# DUF1795 domain-containing protein from Brachybacterium: design review of a nanobody interface

Target sequence: MTTATRTVTVQDPESTVPPMALDLPAGWVEVADAGPVLGAFSDARSLDPGIASNATLTAVPLAAGTDLEAWQSVVREEQLSTLPDLQVIEDRRLDTDDGTAQWHDSSVMTDPNGATLLVRRWSRVVPGIGLTLTLTTLPTVDARHGELFDGLAASWRLGASPRNGDSDARS

Starting nanobody sequence: EVQLVESGGGLVQPGGSLRLSCVGSGRTFRLYTVGWYRQAPGQEPEFLARINSFGRTTYADSVKGRFTISRDLAKSTVYLQMDYLKPEDTAVYYCNAELGFLNVEAWGQGTQVTVSS

This is the structural model for those sequences.
């Protein structure tokens, strides 16, 4: 089993959304044509029927002065109105090592085929923009690989040239 | 919960124009990425255009230059302007709305567009 990670960068040069980077776990690939999301990533080695574990990066505009807690209230309101069988497992602010404020929520729901899905989100706010990393997986996969998903989220960084192999690093 | 209602389909002669409308419900509709798709009988569904919550648009090559997507946030409406219509454009046209940070998706019921002399 390989544990090597690969850094990917997500950037929209025509918007105010900051560039972002993630360190993908071994066997994960970037999905071409991510559709409405800024970036989409999938575990190409997933053997579970019905779904490969996947992650997306998204951005939405926020009203001026919206902080993380206020934005999470919008997220929760939308969850309750659009996902009626949702069962919340975790919904809390994270302390991160680099001082970046994040929010984490985790929930289960049933897809149209009757499979139970586990969804984890990590959320951040920058001025005027709400950013979300969303992981979709199965409860059994999360039980076995939850630390790998935590590592993926911990690697999520904004404007992070030095971790992309940029020679500007001073450490 | 977001619900979508399409309108503006109908019969039009080749070379004509139509404007489709997709009205979205709910105060959060402005955060959704909204797109248009079409499906002719016996064909796979085809992506046409989308507009995200920042107003950024994307078009399929097959309609670029003939179709224009736009959004009126005050009216909670997304438009597809279709110009220089051809018989090949005959299909049921669907509005789709996605909210990526929740993986939520909604579809309209579709509106028929028929291009025929």
């Amino acid at each position: 089993m390989t544990t090597a990670t690969r850094t990917v960068t997500v950037q929209d040069p025509e918007s105010t959304v900051p560039p972002m980077a993630l360190d993908l776990p071994a066997g994960w690939v970037e999905v071409a044509d991510a559709g409405p999301v800024l970036g989409a990533f999938s575990d190409a080695r997933s053997l579970d029927p019905g779904i490969a574990s996947n992650a997306t990066l998204t951005a939405v505009p926020l009203a001026a002065g919206t902080d993380l807690e206020a934005w999470q209230s919008v997220v929760r309101e939308e969850q309750l109105s659009t996902l009626p069988d949702l069962q919340v497992i975790e919904d809390r602010r994270l302390d991160t090592d680099d001082g970046t404020a994040q929010w984490h929520d985790s929930s289960v729901m049933t897809d149209p085929n009757g499979a139970t899905l586990l969804v984890r989100r990590w959320s951040r706010v920058v001025p005027g923009i709400g950013l979300t990393l969303t992981l979709t997986t199965l409860p059994t996969v999360d039980a076995r690989h939850g630390e790998l998903f935590d590592g993926l989220a911990a690697s999520w960084r904004l404007g992070a040239s030095p971790r992309n192999g940029d020679s500007d690093a001073r450490s | 919960e977001v619900q979508l209602v399409e309108s503006g389909g109908g019969l039009v002669q080749p070379g004509g124009s139509l404007r489709l409308s997709c009205v979205g419900s709910g105060r959060t509709f402005r955060l959704y990425t909204v797109g248009w798709y079409r499906q002719a009988p016996g064909q796979e569904p085809e992506f046409l255009a989308r507009i995200n919550s920042f107003g950024r648009t994307t078009y399929a090559d097959s309609v670029k230059g003939r179709f224009t997507i736009s959004r009126d946030l005050a009216k909670s409406t997304v438009y597809l302007q279709m110009d220089y219509l051809k018989p090949e454009d005959t299909a049921v046209y669907y509005c789709n709305a996605e909210l990526g940070f929740l993986n939520v998706e909604a579809w309209g019921q579709g509106t028929q567009v028929t291009v025929s002399s």

All structures and all changes in binding described here were computed, not measured.

## CDR1 position 28 and the start of CDR3

The first mutant carried Thr28→Arg in CDR1 and Glu98→Gln in CDR3. It is expected to enhance affinity, and it became the new baseline. Thr28 had hydrogen-bonded to the target's Glu78, on a helix. Arg28 instead formed a salt bridge with neighboring Glu77 and lay against Val74 and Glu78. Gln98 kept the old contact with the target's Pro36, which the binder's Arg50 now touched as well. A positive charge probably suits this acidic stretch of helix, though the two mutations were not tested apart.

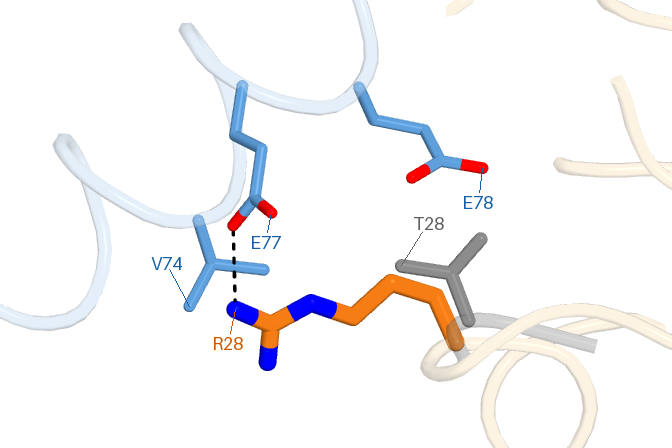
Close-up of Thr28→Arg near target residues Val74, Glu77 and Glu78, with the old side chain in gray, the new one in orange and the target in blue. In every panel, a dashed line is a polar contact in that particular model; some don't hold up in repeat predictions, and the text doesn't count them.

The next mutant combined Arg28→Trp with Gly100→Pro in CDR3. The predicted effect was positive, so this pair was carried forward too. Trp28 gave up the salt bridge but hydrogen-bonded to Glu77 and rested on Val74, Glu77 and Glu78. Pro100 sat against the target's Thr58, where glycine had made little contact. Elsewhere, the binder's Asn103 lost a hydrogen bond to Thr136. A likely reason for the gain is the larger surface of tryptophan, but proline may have contributed.

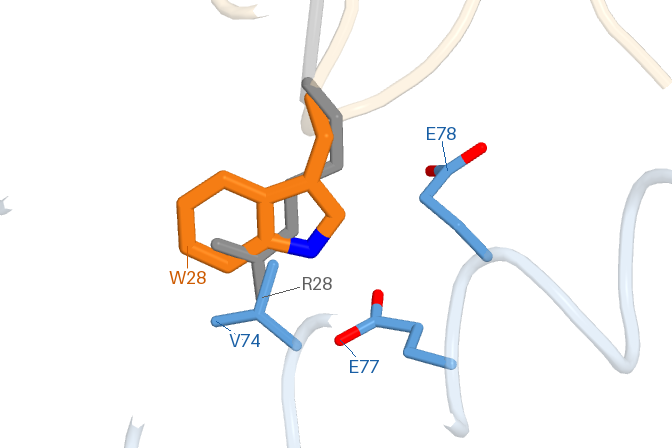
Close-up of Arg28→Trp beside target residues Val74, Glu77 and Glu78.

## CDR1 position 31 and the CDR3 loop

Leu31→Trp in CDR1 was then paired with Phe101→Ser in CDR3. This mutant is expected to be a weaker binder, and the baseline stayed put. Leu31 had touched only Val60 on a target strand. Trp31 added Trp71, Val74 and Val75, and its side chain hydrogen-bonded to the backbone of Pro61. Ser101 kept the backbone hydrogen bond to Arg121 and the contact with Thr132, but lost Phe101's contacts with Val60, Trp71 and Val75. The small, polar serine probably left this hydrophobic patch poorly filled.

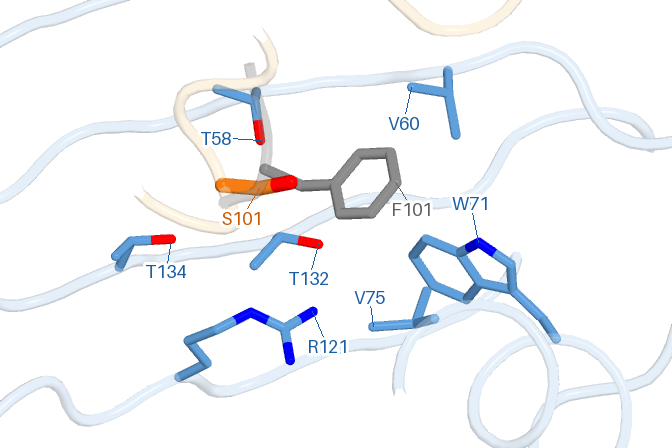
Close-up of Phe101→Ser, with target residues including Val60, Trp71, Val75, Arg121 and Thr132.

Another mutant brought together Leu31→Val, Phe101→Tyr and Leu102→Arg. It was predicted to diminish binding severely and was not adopted. The model gave no reliable placement for it, so its new contacts cannot be read. In the baseline, Phe101 filled the patch around Val60, Trp71 and Val75, while Leu102 lay against Glu78, Gln79 and Arg121. Bringing a positive charge close to the target's Arg121 may have been unfavorable, but three mutations changed at once.

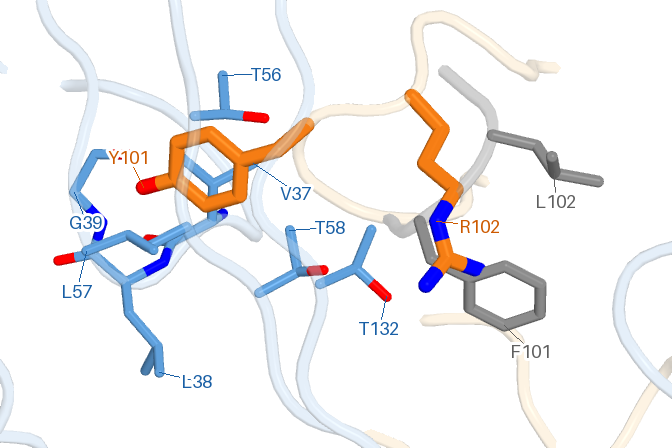
Phe101→Tyr and Leu102→Arg, laid onto the earlier design's pose, near target residues including Val37, Thr58 and Thr132.

Leu31→Trp returned, this time with Asn103→Leu in CDR3. Predicted affinity was essentially unchanged, and the baseline was kept. Trp31 again reached Val60, Trp71, Val74 and Val75 and hydrogen-bonded to the Pro61 backbone. Leu103 settled against the target's Met109 and Val119, where asparagine had made little contact. Meanwhile, Trp28 lost its hydrogen bond to Glu77. The added hydrophobic contact may have been offset by such losses.

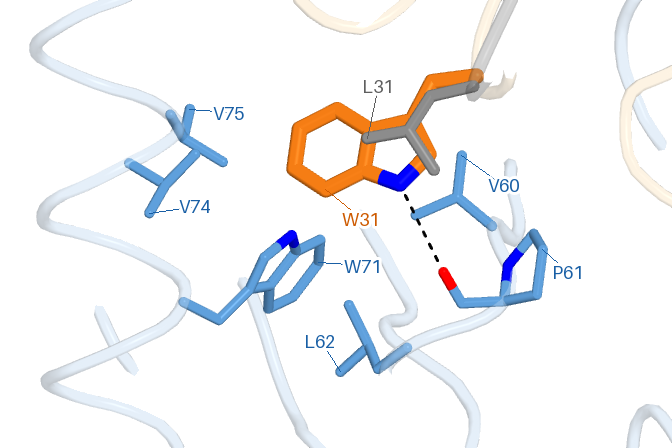
Close-up of Leu31→Trp among target residues Val60, Pro61, Leu62, Trp71, Val74 and Val75.

The following mutant held Leu31→Trp and Val104→Ile, the latter also in CDR3. It is expected to reduce affinity greatly, leaving the baseline in place. Trp31 gained contacts with Trp71 and Val74 and the same backbone hydrogen bond to Pro61. Ile104 touched Thr82 and Leu83, just as valine had. Trp28 again lost its hydrogen bond to Glu77, but the contacts do not explain so large a drop.

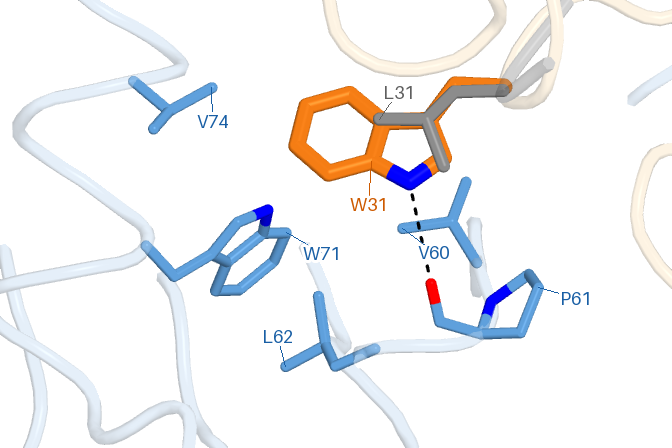
Close-up of Leu31→Trp with target residues Val60, Pro61, Leu62, Trp71 and Val74.

Leu31→Trp was also tried with Arg56→His in CDR2. The predicted effect was negative, and the baseline did not change. Trp31 touched Val60, Leu62, Trp71 and Val74. His56 replaced Arg56's salt bridge with the target's Asp12 by a hydrogen bond to Thr16 and contact with Glu14. Trp28's hydrogen bond to Glu77 was lost once more. The new contacts apparently did not make up for the old ones, though the model does not show which mutation mattered more.

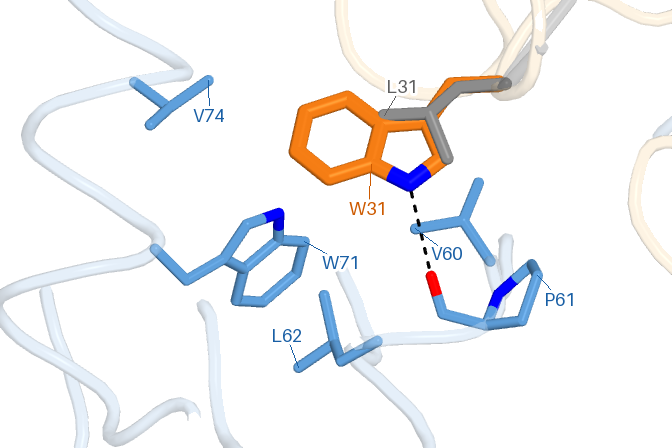
Close-up of Leu31→Trp in the mutant with His56, showing target residues Val60, Pro61, Leu62, Trp71 and Val74.

## CDR2 position 56 with CDR3 positions 103 and 104

One mutant joined Arg56→His, Asn103→Leu and Val104→Ile, with Leu31 left in place. It was predicted to boost binding and became the baseline. His56 lost the salt bridge to Asp12 but touched Glu14 and Thr16 and hydrogen-bonded to Thr16. Leu103 lay against Val119 and Thr136, and Ile104 kept valine's contacts with Thr82 and Leu83. Pro100 moved from Thr58 to Pro36 and Val37. Leucine's hydrophobic side chain plausibly suits Val119 better than asparagine did, but the gain belongs to the three mutations together.

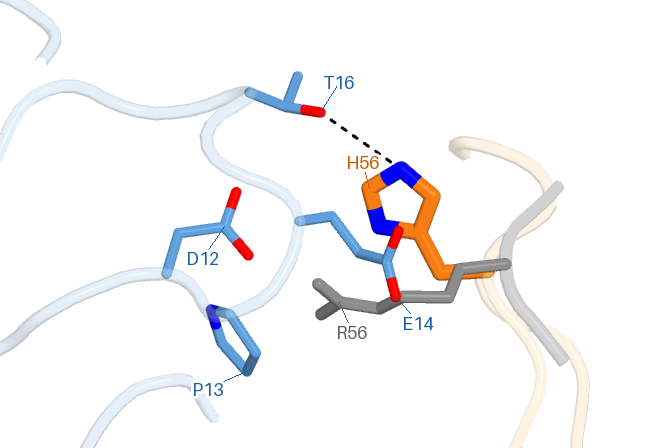
Close-up of Arg56→His near target residues Asp12, Pro13, Glu14 and Thr16.

## The CDR1 edge and CDR3 positions 102 and 104

Arg27→Lys in CDR1 came with Leu102→Ile in CDR3. This mutant is expected to be a much weaker binder, so the baseline stood. Lys27 preserved Arg27's salt bridge with Glu77, and Ile102 preserved leucine's contacts with Val75, Glu78 and Gln79. Nearby, Trp28 lost its hydrogen bond to Glu77 and Leu31 its contact with Val60. These shifts are modest, and the contacts leave the size of the drop unexplained.

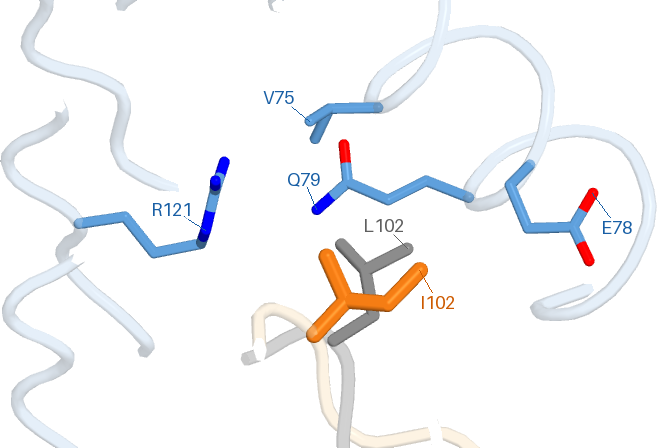
Close-up of Leu102→Ile with target residues Val75, Glu78, Gln79 and Arg121.

Tyr32→Arg in CDR1 was combined with Ile104→Phe in CDR3. Binding was predicted to fall sharply, and the mutant was set aside. No dependable placement emerged. In the baseline, Tyr32 hydrogen-bonded to Glu78 and lay against it, while Ile104 touched Thr82 and Leu83. Phenylalanine may be too bulky for the space isoleucine occupied, but the arginine could equally be responsible.

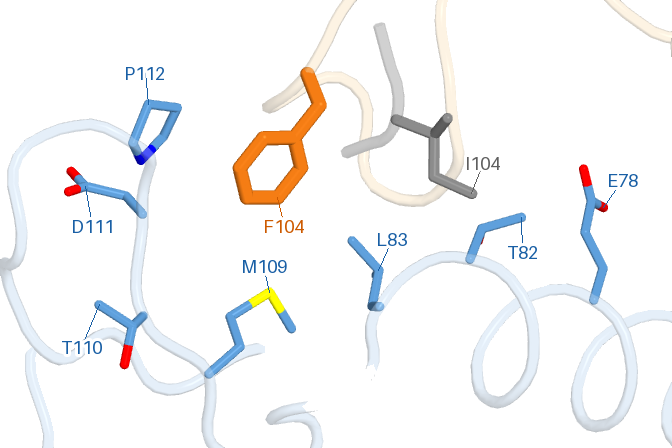
Close-up of Ile104→Phe near target residues including Thr82, Leu83 and Met109.

## CDR2 position 54 and its neighbors

The next mutant had Phe54→Met in CDR2 and Leu102→Ser in CDR3. Its predicted effect was strongly negative, and the baseline was retained. The baseline's Phe54 spanned Thr16, Ala59, Val60, Pro61 and Ile129, and Leu102 covered Val75, Glu78 and Gln79. With no trustworthy pose, the replacement contacts are unknown. Serine's small, polar side chain probably could not replace leucine's hydrophobic cover, though the loss of Phe54 may also have counted.

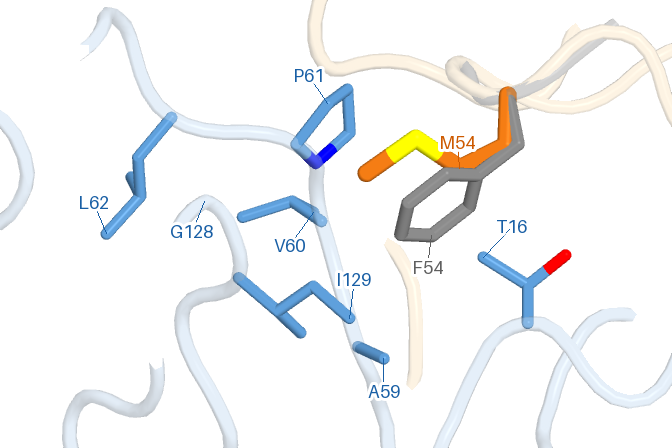
Phe54→Met, laid onto the earlier design's pose, with target residues including Thr16, Val60, Pro61 and Ile129.

Three mutations followed together: Arg50→Tyr and Ser53→Leu in CDR2, and Phe101→Tyr in CDR3. The mutant is expected to reduce affinity greatly and did not replace the baseline. Arg50 had touched Pro36, Ser53 had touched Pro61, and Phe101 had sat among Val60, Trp71, Val75, Arg121 and Thr132. The model could not place this version convincingly. Tyrosine's added hydroxyl may fit poorly in Phe101's largely hydrophobic setting, but the CDR2 mutations cannot be excluded.

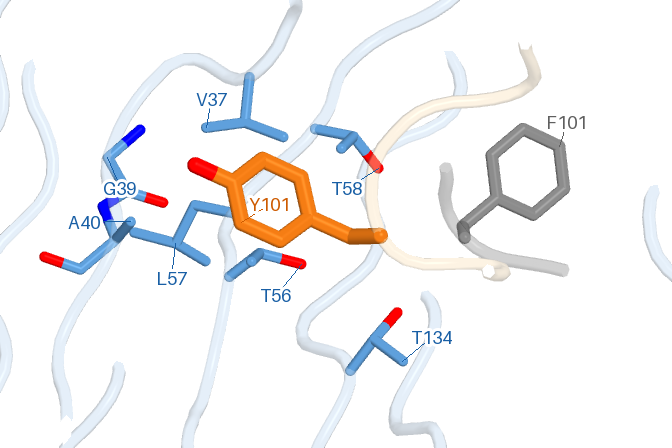
Phe101→Tyr, laid onto the earlier design's pose, near target residues including Val37, Thr58 and Thr134.

Tyr32→Thr, Pro100→Glu and Leu103→Ile made up another mutant, spanning CDR1 and CDR3. Predicted binding was far weaker, so the baseline remained. Before the change, Tyr32 engaged Glu78, Pro100 lay on Pro36 and Val37, and Leu103 met Val119 and Thr136. The new arrangement was too uncertain to interpret. A charged glutamate was probably a poor substitute for proline beside Pro36 and Val37, although its share of the loss is unknown.

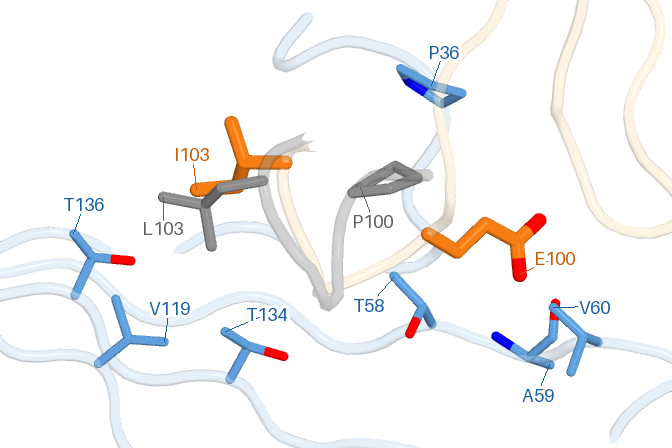
Pro100→Glu and Leu103→Ile, laid onto the earlier design's pose, with target residues including Pro36, Val119 and Thr136.

Trp28→Arg, a return to an earlier residue, was joined by Phe54→Ile. The combination was predicted to diminish binding severely and was not carried forward. Trp28 had covered Val74, Glu77 and Glu78 and hydrogen-bonded to Glu77; Phe54 had spanned the strand surface from Ala59 to Pro61, plus Thr16 and Ile129. The computed pose was not reliable. Isoleucine lacks the broad aromatic face of phenylalanine, which may have mattered, but the effects of the two positions cannot be separated.

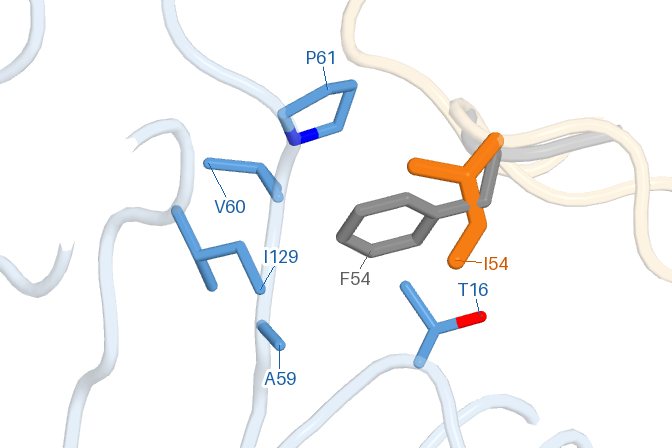
Phe54→Ile, laid onto the earlier design's pose, near target residues Thr16, Ala59, Val60, Pro61 and Ile129.

Phe54→Lys was then tested alongside Phe101→Leu. This mutant, too, is expected to bind much more weakly than the baseline, which was kept. Both original phenylalanines touched Val60: Phe54 also reached Pro61 and Ile129, and Phe101 reached Trp71 and Val75. No confident structure showed what followed. Lysine's charge is probably unwelcome on Phe54's hydrophobic surface, while the smaller Leu101 may have added to the loss.

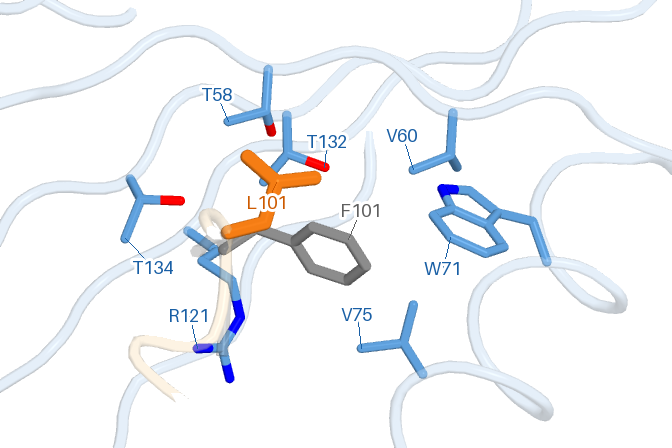
Phe101→Leu, laid onto the earlier design's pose, with target residues including Val60, Trp71, Val75 and Arg121.

## CDR3 positions 101 and 102

Leu31→His and Leu102→Glu formed the next mutant. A large loss of affinity was predicted, and the baseline stayed. The binder shifted to a different pose. His31 made little contact, whereas Leu31 had touched Val60 and Trp71. Glu102 left leucine's site at Val75, Glu78 and Gln79 for Thr56, Thr58 and Thr134, with hydrogen bonds to the first two. Placing a negative charge near Glu78 may have disfavored the original pose, though His31 could also have contributed.

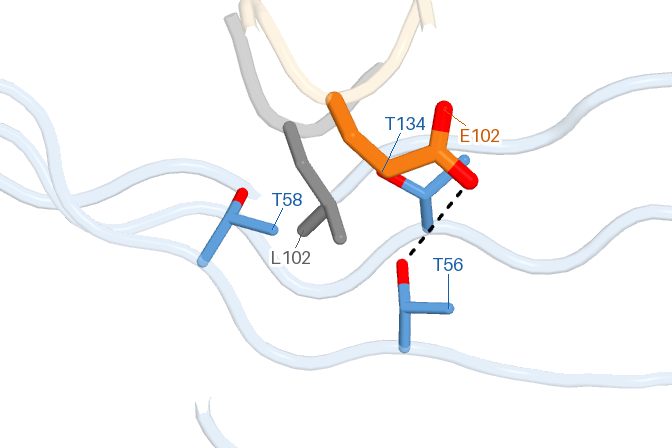
Close-up of Leu102→Glu beside target residues Thr56, Thr58 and Thr134, with the old binder laid onto the new pose.

The last mutant contained His56→Arg, Phe101→Arg and Leu102→Phe. It is expected to be a far weaker binder, and the baseline was unchanged. His56 had contacted Glu14 and Thr16, Phe101 the patch around Val60, Trp71 and Val75, and Leu102 the helix at Val75, Glu78 and Gln79. The mutant's own contacts could not be modeled with confidence. Arg101 would bring charge to a hydrophobic patch and near the target's Arg121, a probable but unisolated cause.

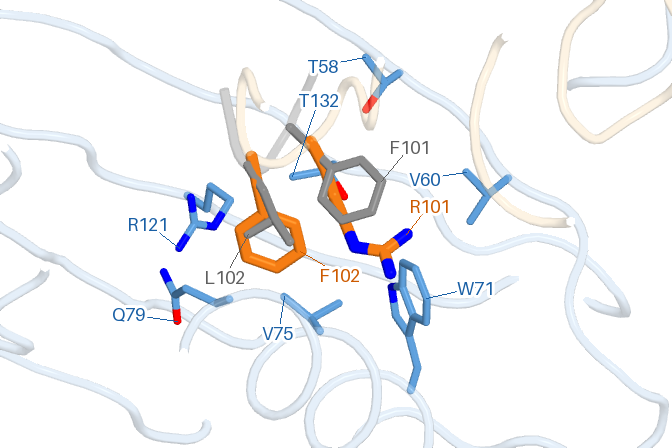
Phe101→Arg and Leu102→Phe, laid onto the earlier design's pose, near target residues including Val60, Trp71, Val75, Gln79 and Arg121.

The best design was therefore the mutant that introduced His56, Leu103 and Ile104, which also carries Trp28, Gln98 and Pro100. It is predicted to bind far more strongly than the starting nanobody.

Final nanobody sequence: EVQLVESGGGLVQPGGSLRLSCVGSGRWFRLYTVGWYRQAPGQEPEFLARINSFGHTTYADSVKGRFTISRDLAKSTVYLQMDYLKPEDTAVYYCNAQLPFLLIEAWGQGTQVTVSS

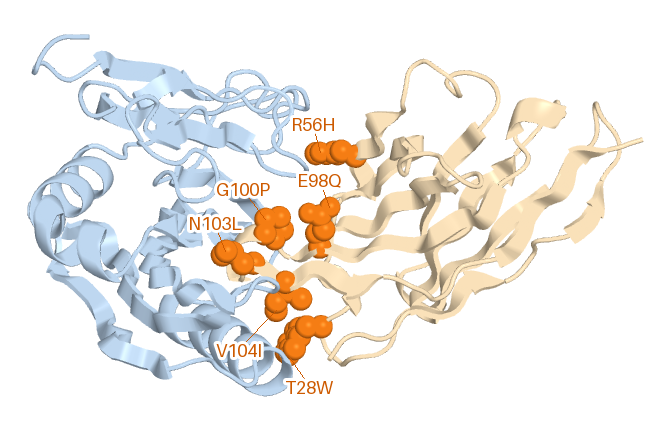
The whole final complex, with the target in pale blue, the binder in pale orange and the side chains that differ from the start shown as orange spheres.

## What this target wants from a binder

The predictions favor an aromatic and hydrophobic core with polar contacts around it. Phe54 and Phe101 anchor that core against Val60 and its surroundings. Every replacement tried at either position came with a predicted loss, though always alongside other mutations. Leu102 follows the same pattern: isoleucine, phenylalanine, serine and charged residues all appeared in weaker mutants.

At the acidic helix, Trp28 is the favored choice, with Arg27 and Tyr32 engaging Glu77 and Glu78. Leu31 is the safer choice beside them: tryptophan made more contacts there, yet never appeared in an improved mutant. Around Pro36, Gln98, Arg50 and Pro100 form a compatible group. His56 suits the loop at Glu14 and Thr16, while Leu103 and Ile104 complete the hydrophobic edge, although their separate contributions remain unresolved.

The predictions advise against placing charge at positions 54, 101 or 102, and against trimming the two phenylalanines. They also caution against judging a mutation by its contact list alone, since some mutants kept nearly all their contacts and were still predicted to bind much more weakly.